# A minibinder for a halobacterial winged helix protein

Our target was a winged helix-turn-helix transcriptional regulator from Halobacteria.

Target sequence: MTDPADLSTVADLLADEHAQRILVATSVEPKSKTELAADCDASLQTVSRRVDDLDAADLVREETRARRDGHHDAVYVASLDRFEVRLRDGALEHDVARMDRDTTDELQRLWGKF

Starting binder: QSLVFPLWQNGEPPPVLVSFGEKEAEYLRSGTKEERVKKFEDLLKKNGLSEKATKFFADQFEKFIQ

Folding the sequences together gives this model.
């Protein structure tokens, strides 16, 4: 299991086409793995693996979505706010800014009013 | 000096930023387009990015420069 903040892991995911599509889709609204597979025109197995990779790297978070019949679905929401790489003195420094659940909800509520 | 790579073309994007120190920016500013992209690739590889990630970020850099 890789370190969620590891530069190599995050960079590889950001370079992956399916991971990019998952991040874009889940930044707009919560999506289940089944919904993401349809959005990406990819197999559920492929999408599920990428979602699991993103979740392990803390670039998406799992949420429970209530249904009208009282049951619950697992859905995913992008938590990535910013990825920064600095090339300085021949070395790379990186930073991954993430939105906490409470912070993300508050910012989205405020942005919605503007 | 920072580069902002637009990964999310139609959605609300979290930005992917690449910043350069003054010395690195000077080094990357000189040469032909091909030479500059190669310099950037070499810096990324020297610092441990995989071939896949290096290619992706180098392609974004190439699109950003003229």

Every structure and outcome here was computed, and none was confirmed by experiment.

## Around the target's strand edge

We begin with E24Q, whose predicted grip on the target was looser than before. The binder's Glu24 had hydrogen-bonded to the backbone of target Asp89 and Gly90. Glutamine still rested on target Leu87 and Arg88 but lost those bonds, which probably outweighed any relief from removing a negative charge near Asp89. The starting design remained the current lead, to be displaced only by something better.

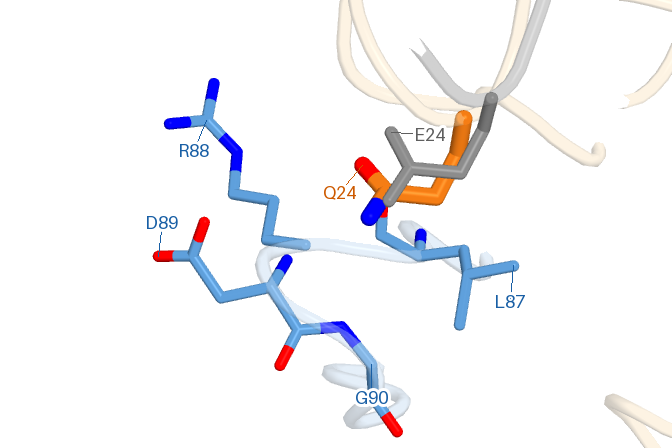
E24Q beside target Leu87, Arg88, Asp89 and Gly90, with the old side chain gray, the new one orange and target residues blue. These views use one predicted model apiece and draw its polar contacts as dashes; a bond that most other predictions lack is treated as absent in the text.

The next trial evaluated S19Y with F56L, and this binder was predicted to bind more weakly than the current lead. Binder Ser19 had paired its backbone with target Val85 and Leu87, as neighboring strands do in a sheet, while binder Phe56 lay against target Ala15. The variant could not be placed reliably, so we cannot say which contact suffered.

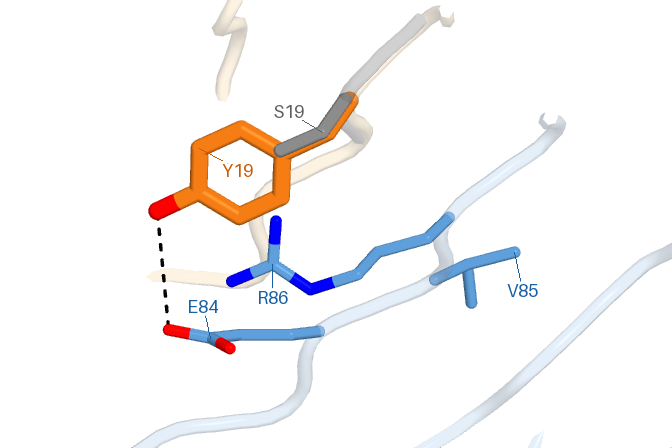
S19Y near target Glu84, Val85 and Arg86.

The binder with V18N was expected to bind less avidly than the current lead. Both side chains only grazed target Val85, so the contacts do not explain this. Asparagine generally suits a strand less well than valine and may have unsettled the binder itself.

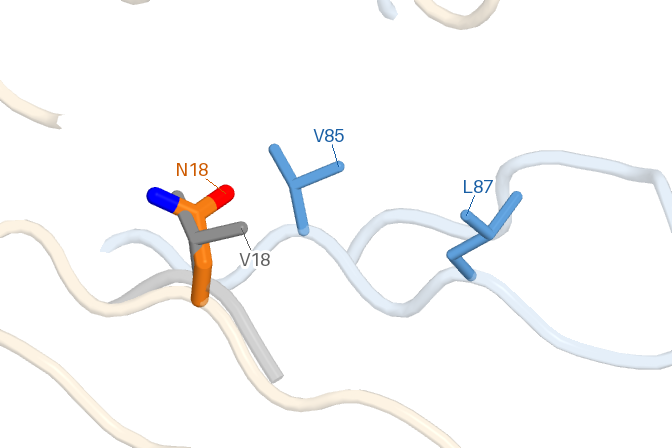
V18N with target Val85 and Leu87.

For V16A with L17F, the predicted change in binding was an increase. In the binder, Ala16 still met target Phe83, and Phe17 kept leucine's backbone bonds and its packing against target Arg82 and Glu84. Nearby, binder Leu7 reached target Phe83, and binder Pro13 reached target Ser27. Perhaps the ring covered the long stems of the two charged residues better while alanine let the binder's loop approach. Neither replacement was tested alone, and both were carried forward.

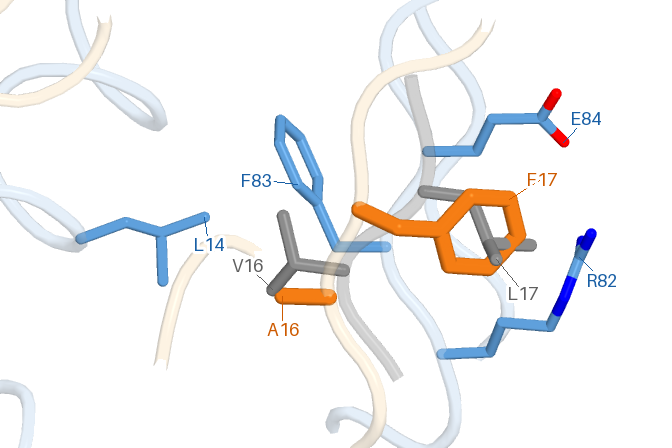
L17F and V16A among target Leu14, Arg82, Phe83 and Glu84.

## The helical face and the binder's loop

With F17L, L49F and A53I together, the modelled grip was looser than the current lead's. Binder Leu17 kept its backbone bonds but no longer covered target Arg82 and Glu84. Binder residue 49 traded target Ala11 for Leu92, and binder Ile53 added a contact with target Asp12. A new salt bridge from binder Lys52 to that aspartate did not rescue the combination.

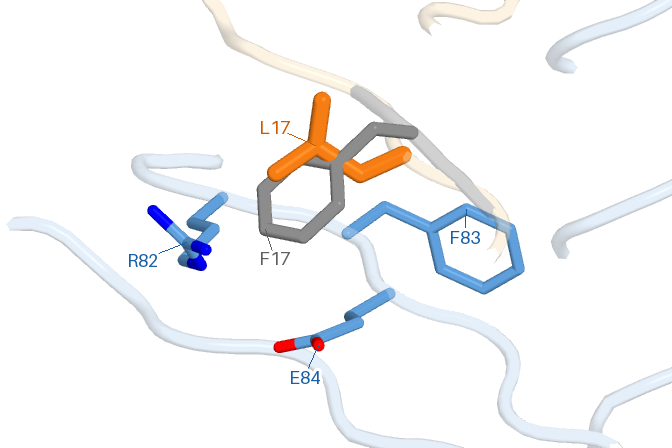
F17L beside target Arg82, Phe83 and Glu84.

Evaluated alone, L7V gave weaker predicted binding than the current lead. The binder's Leu7 had reached from its loop to target Phe83, whereas valine, one carbon shorter, made no lasting target contact. Binder Pro13 also left target Ser27. Being hydrophobic was apparently not enough here without the length to reach.

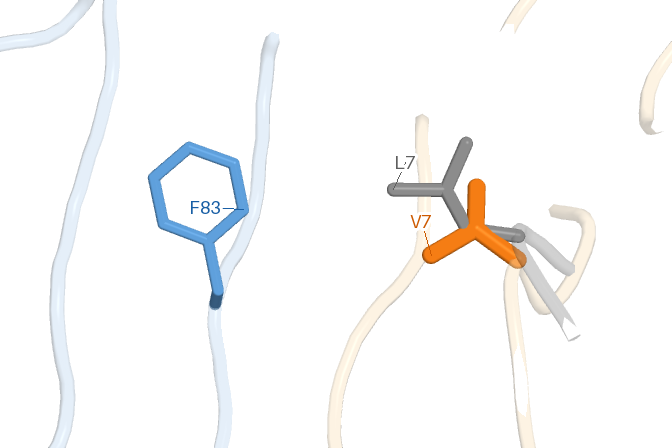
L7V with target Phe83.

A binder carrying P14I, F17A and F56W was expected to bind far less avidly than the current lead. Binder residue 14 abandoned target Leu23, Leu80 and Asp81 for Gln20, and binder Ala17 retained only its backbone bonds. Binder Trp56 kept phenylalanine's partners, but the binder's Leu7 and Trp8 lost theirs. That suggests a displaced loop on top of a thinner strand contact.

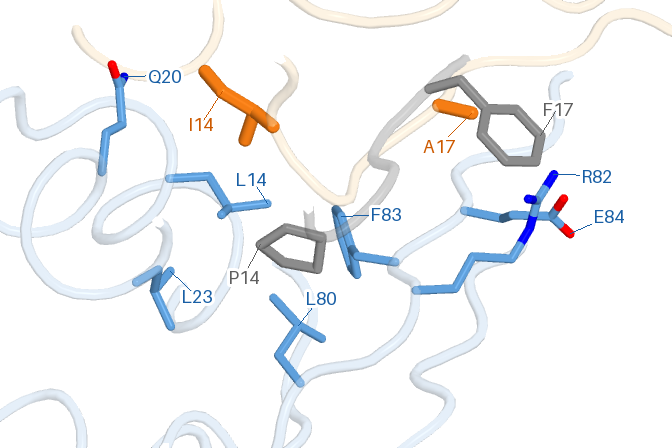
F17A and P14I with target residues including Gln20, Leu23, Leu80, Arg82 and Glu84.

## Along the paired strand

For P15V with F57R, the computed change was a large decrease in binding. Binder Pro15 had made a backbone bond to target Phe83, and binder Phe57 had nestled against target Ala11 and Val85. No dependable arrangement emerged for the variant. Putting arginine's charge into that nonpolar spot is a plausible cause, although losing the proline may also have mattered.

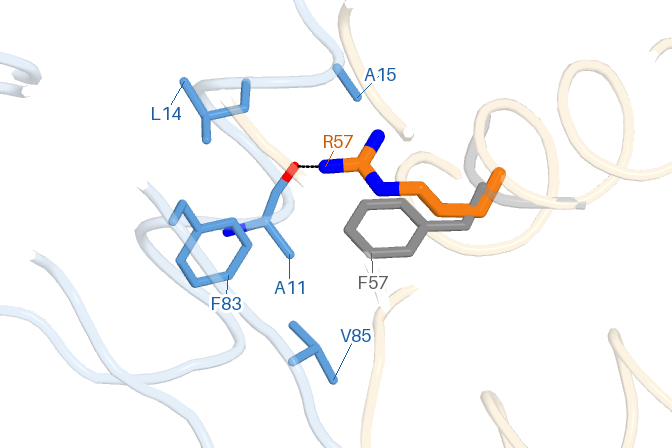
F57R among target Ala11, Leu14, Ala15, Phe83 and Val85.

The G21M and E24I variant's predicted grip was far looser than the current lead's. Binder Gly21 had bonded to the backbone of target Leu87, next to the turn held by binder Glu24. The new complex was too uncertain to read. Still, glycine allows backbone shapes that methionine resists, and isoleucine's side chain cannot hydrogen-bond, so either could have loosened this end.

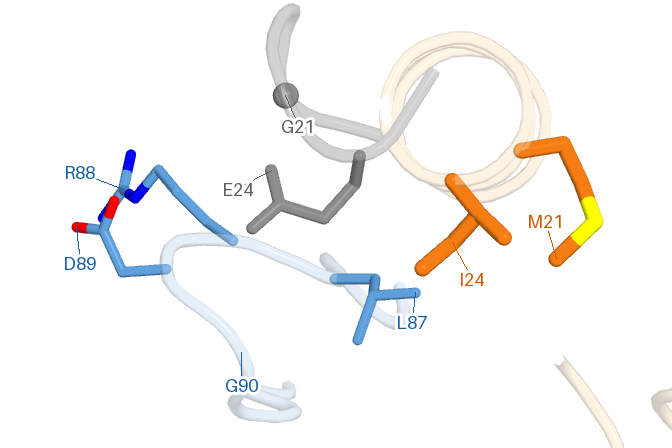
E24I and G21M, with the variant laid onto the earlier design's pose, near target Leu87, Arg88, Asp89 and Gly90.

Next came W8P with F17Y, predicted to bind more weakly than the current lead. Binder Tyr17 preserved phenylalanine's contacts. Binder Trp8, however, had lain against target Leu14 and Gln20, and proline merely brushed Gln20, while neighboring loop contacts shifted or vanished. The loop looks the likelier source of the loss, though this trial cannot clear the tyrosine.

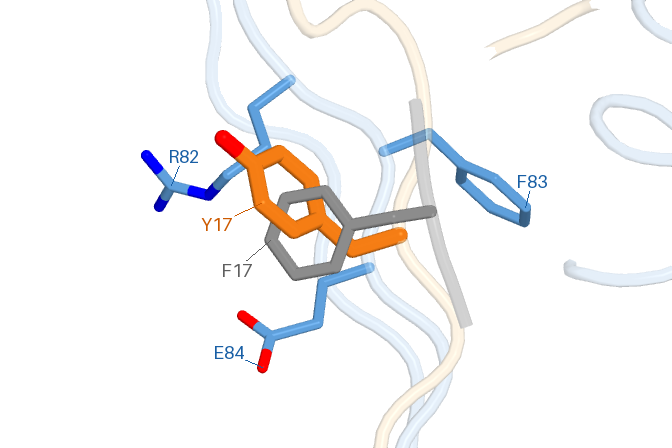
F17Y beside target Arg82, Phe83 and Glu84.

The binder with F20I was expected to bind more avidly than the current lead. Curiously, isoleucine only skimmed target Leu87, where phenylalanine had packed against it. But look at binder Phe40, which now met that same leucine from a helix. The smaller side chain may have made room for a better overall fit. F20I joined the current lead.

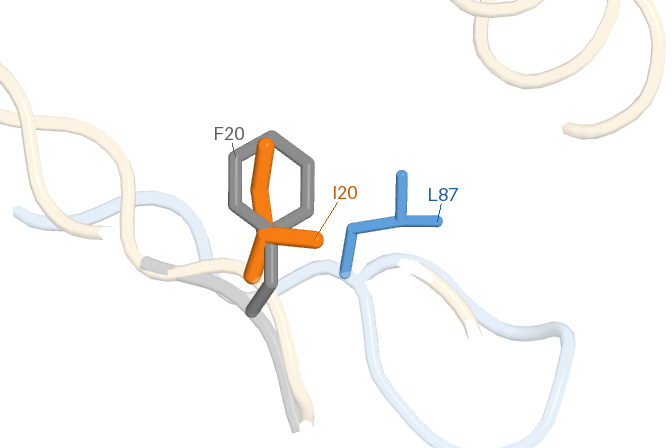
F20I next to target Leu87.

For V4T, P15Q and A16P, predicted binding decreased. Binder residue 4 had no stable target contact in either form. Binder Pro16 added packing against target Leu14, but binder Gln15 lacked the backbone bond to target Phe83, and the binder's Leu7 lost Phe83 too. Proline's constrained backbone at position 16 may have distorted the start of the strand.

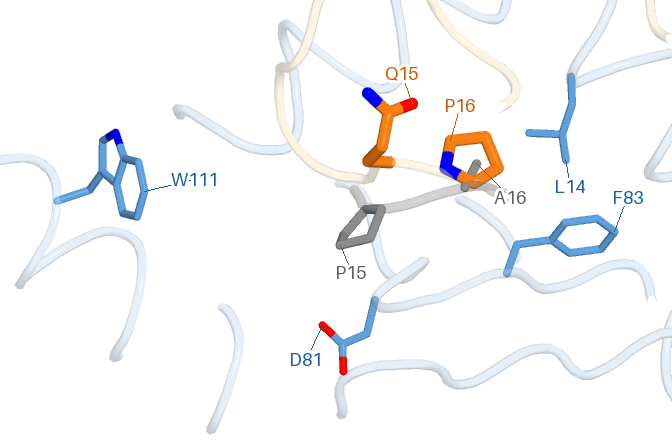
P15Q and A16P with target Leu14, Asp81, Phe83 and Trp111.

With P15E, E24R and N47D, the modelled grip was about as tight as before. Binder Glu15 gained a backbone bond to target Asp81 and a salt bridge to target Arg82. Binder Arg24 let go of target Leu87 but still held the turn, now through the backbone of target Arg88 and Asp89. Binder Asp47 kept asparagine's contacts with target Ala91 and Leu92. Gains and losses may have cancelled, and the current lead stayed.

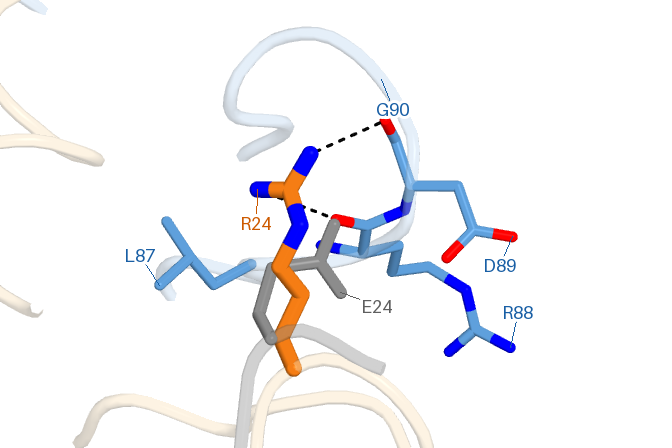
E24R beside target Leu87, Arg88, Asp89 and Gly90.

## The flanking loop and helices

Another trial evaluated E12R, E24N and F56M, and predicted binding was far weaker than the current lead's. Binder residue 12 lost target Val24, and binder residue 56 lost target Gln20. Binder Asn24 touched target Leu87 but made no hydrogen bonds to the turn. That echoes E24Q, although here the damage could have come from any of the sites.

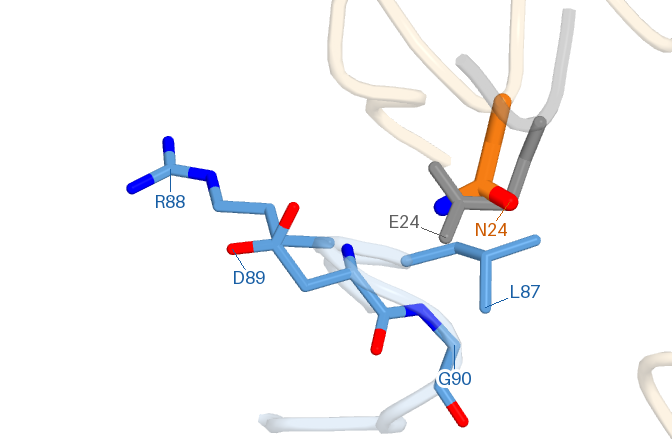
E24N near target Leu87, Arg88, Asp89 and Gly90.

The Q60L binder was expected to bind far less avidly than the current lead. Neither side chain consistently touched the target, and the only contact lost was between binder Pro13 and target Ser27. The contacts leave a drop this large unexplained.

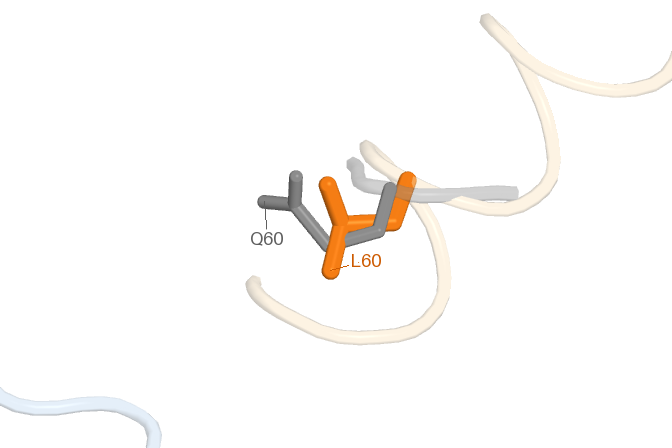
Q60L, with no target residue close enough to be drawn.

For W8F with I20K, the computed result was a large decrease in binding. Binder Trp8 had rested on target Leu14 and Gln20, and binder Ile20 had sat at the fringe of target Leu87. The variant's position could not be predicted with confidence. One possibility is that lysine's charge was poorly tolerated beside Leu87, but the trial did not separate the replacements.

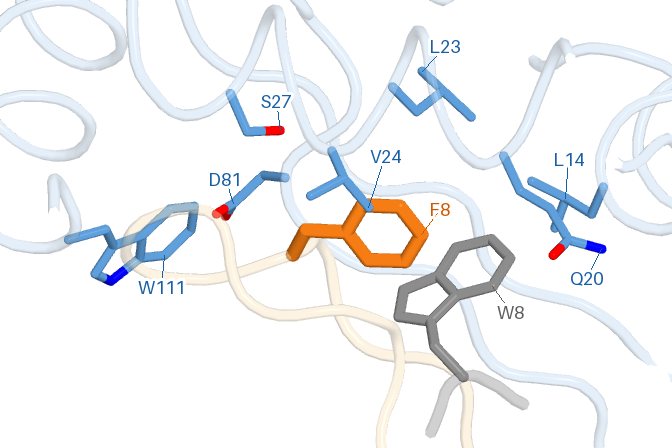
W8F, with the variant laid onto the earlier design's pose, near target residues including Leu14, Gln20, Leu23 and Val24.

With W8F, E12I and P15D, the predicted grip was tighter than the current lead's. Binder Phe8 kept target Leu14 and Gln20, which points toward lysine as the trouble in the previous trial. Binder Ile12 offered target Val24 a nonpolar partner in place of a charged one. Binder Asp15 kept the backbone bond to target Phe83 and added one to Asp81, plausibly because it has the amide hydrogen that proline lacks. No single replacement can take the credit, and all three were carried forward.

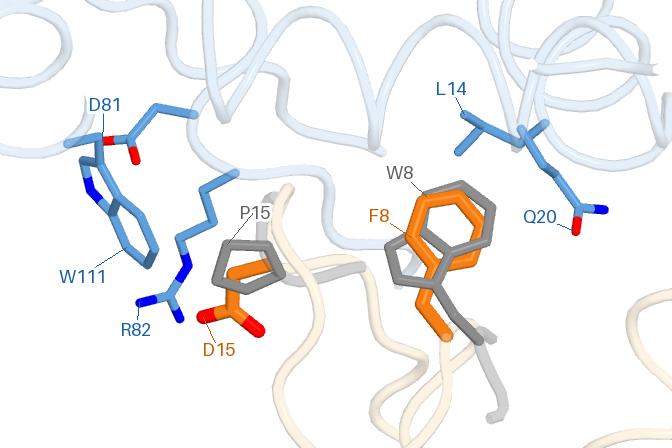
P15D and W8F with target Leu14, Gln20, Asp81, Arg82 and Trp111.

Evaluated together, F8Y, P14F and S19V were predicted to bind about as strongly as the current lead. Binder Tyr8 added a hydrogen bond to the backbone of target Leu14, and binder Phe14 spread beyond target Leu80 to Leu23 and Asp81. Binder Val19 exchanged a hydrogen bond to target Glu84 for packing against Glu84 and Arg86, while binder Ile20 lost its packing on target Leu87. The new contacts brought no clear net benefit, and these replacements were not kept.

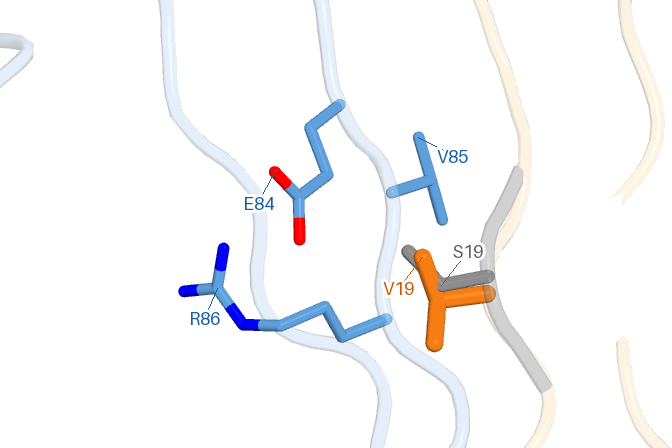
S19V beside target Glu84, Val85 and Arg86.

## The whole interface

The best design carried W8F, E12I, P15D, V16A, L17F and F20I. It was predicted to bind far better than the starting design, through a confidently modelled interface.

Final binder: QSLVFPLFQNGIPPDAFVSIGEKEAEYLRSGTKEERVKKFEDLLKKNGLSEKATKFFADQFEKFIQ

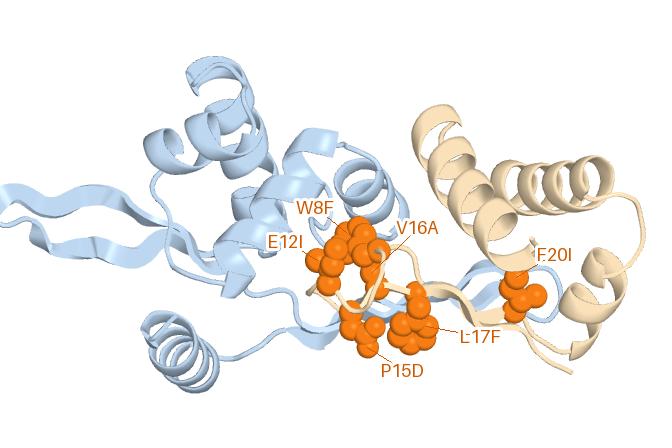
The final complex, with the target pale blue, the binder pale orange and side chains that differ from the start as orange spheres.

So what did this target want? The predictions favored a binder strand, from position 15 through Gly21, whose backbone paired with target Asp81, Phe83, Val85 and Leu87. The preferred combinations had aspartate at binder position 15, a small residue at 16 and phenylalanine at 17, lying across target Arg82 and Glu84. Isoleucine at binder position 20 was the only gain shown by a single replacement.

Around that strand, they favored a binder loop with leucine at 7 to reach target Phe83, an aromatic ring at 8 against target Leu14 and Gln20, and, less certainly, a nonpolar residue at 12 against target Val24. Binder position 24 did best with a long side chain that hydrogen-bonded to the backbone around target Asp89. The binder's helices retained Asn47 against target Leu92, Lys52 paired with target Asp16, and Phe56 and Phe57 over target Ala15 and Ala11, though none of these was tested alone.

As for what to avoid in the binder, the predictions went against valine at 7, asparagine at 18, glutamine at 24 and leucine at 60. More tentatively, because these came in combinations, they also disfavored proline at 8 or 16, loss of the ring at 17, replacement of Gly21, and positive charge at the nonpolar positions 20 and 57.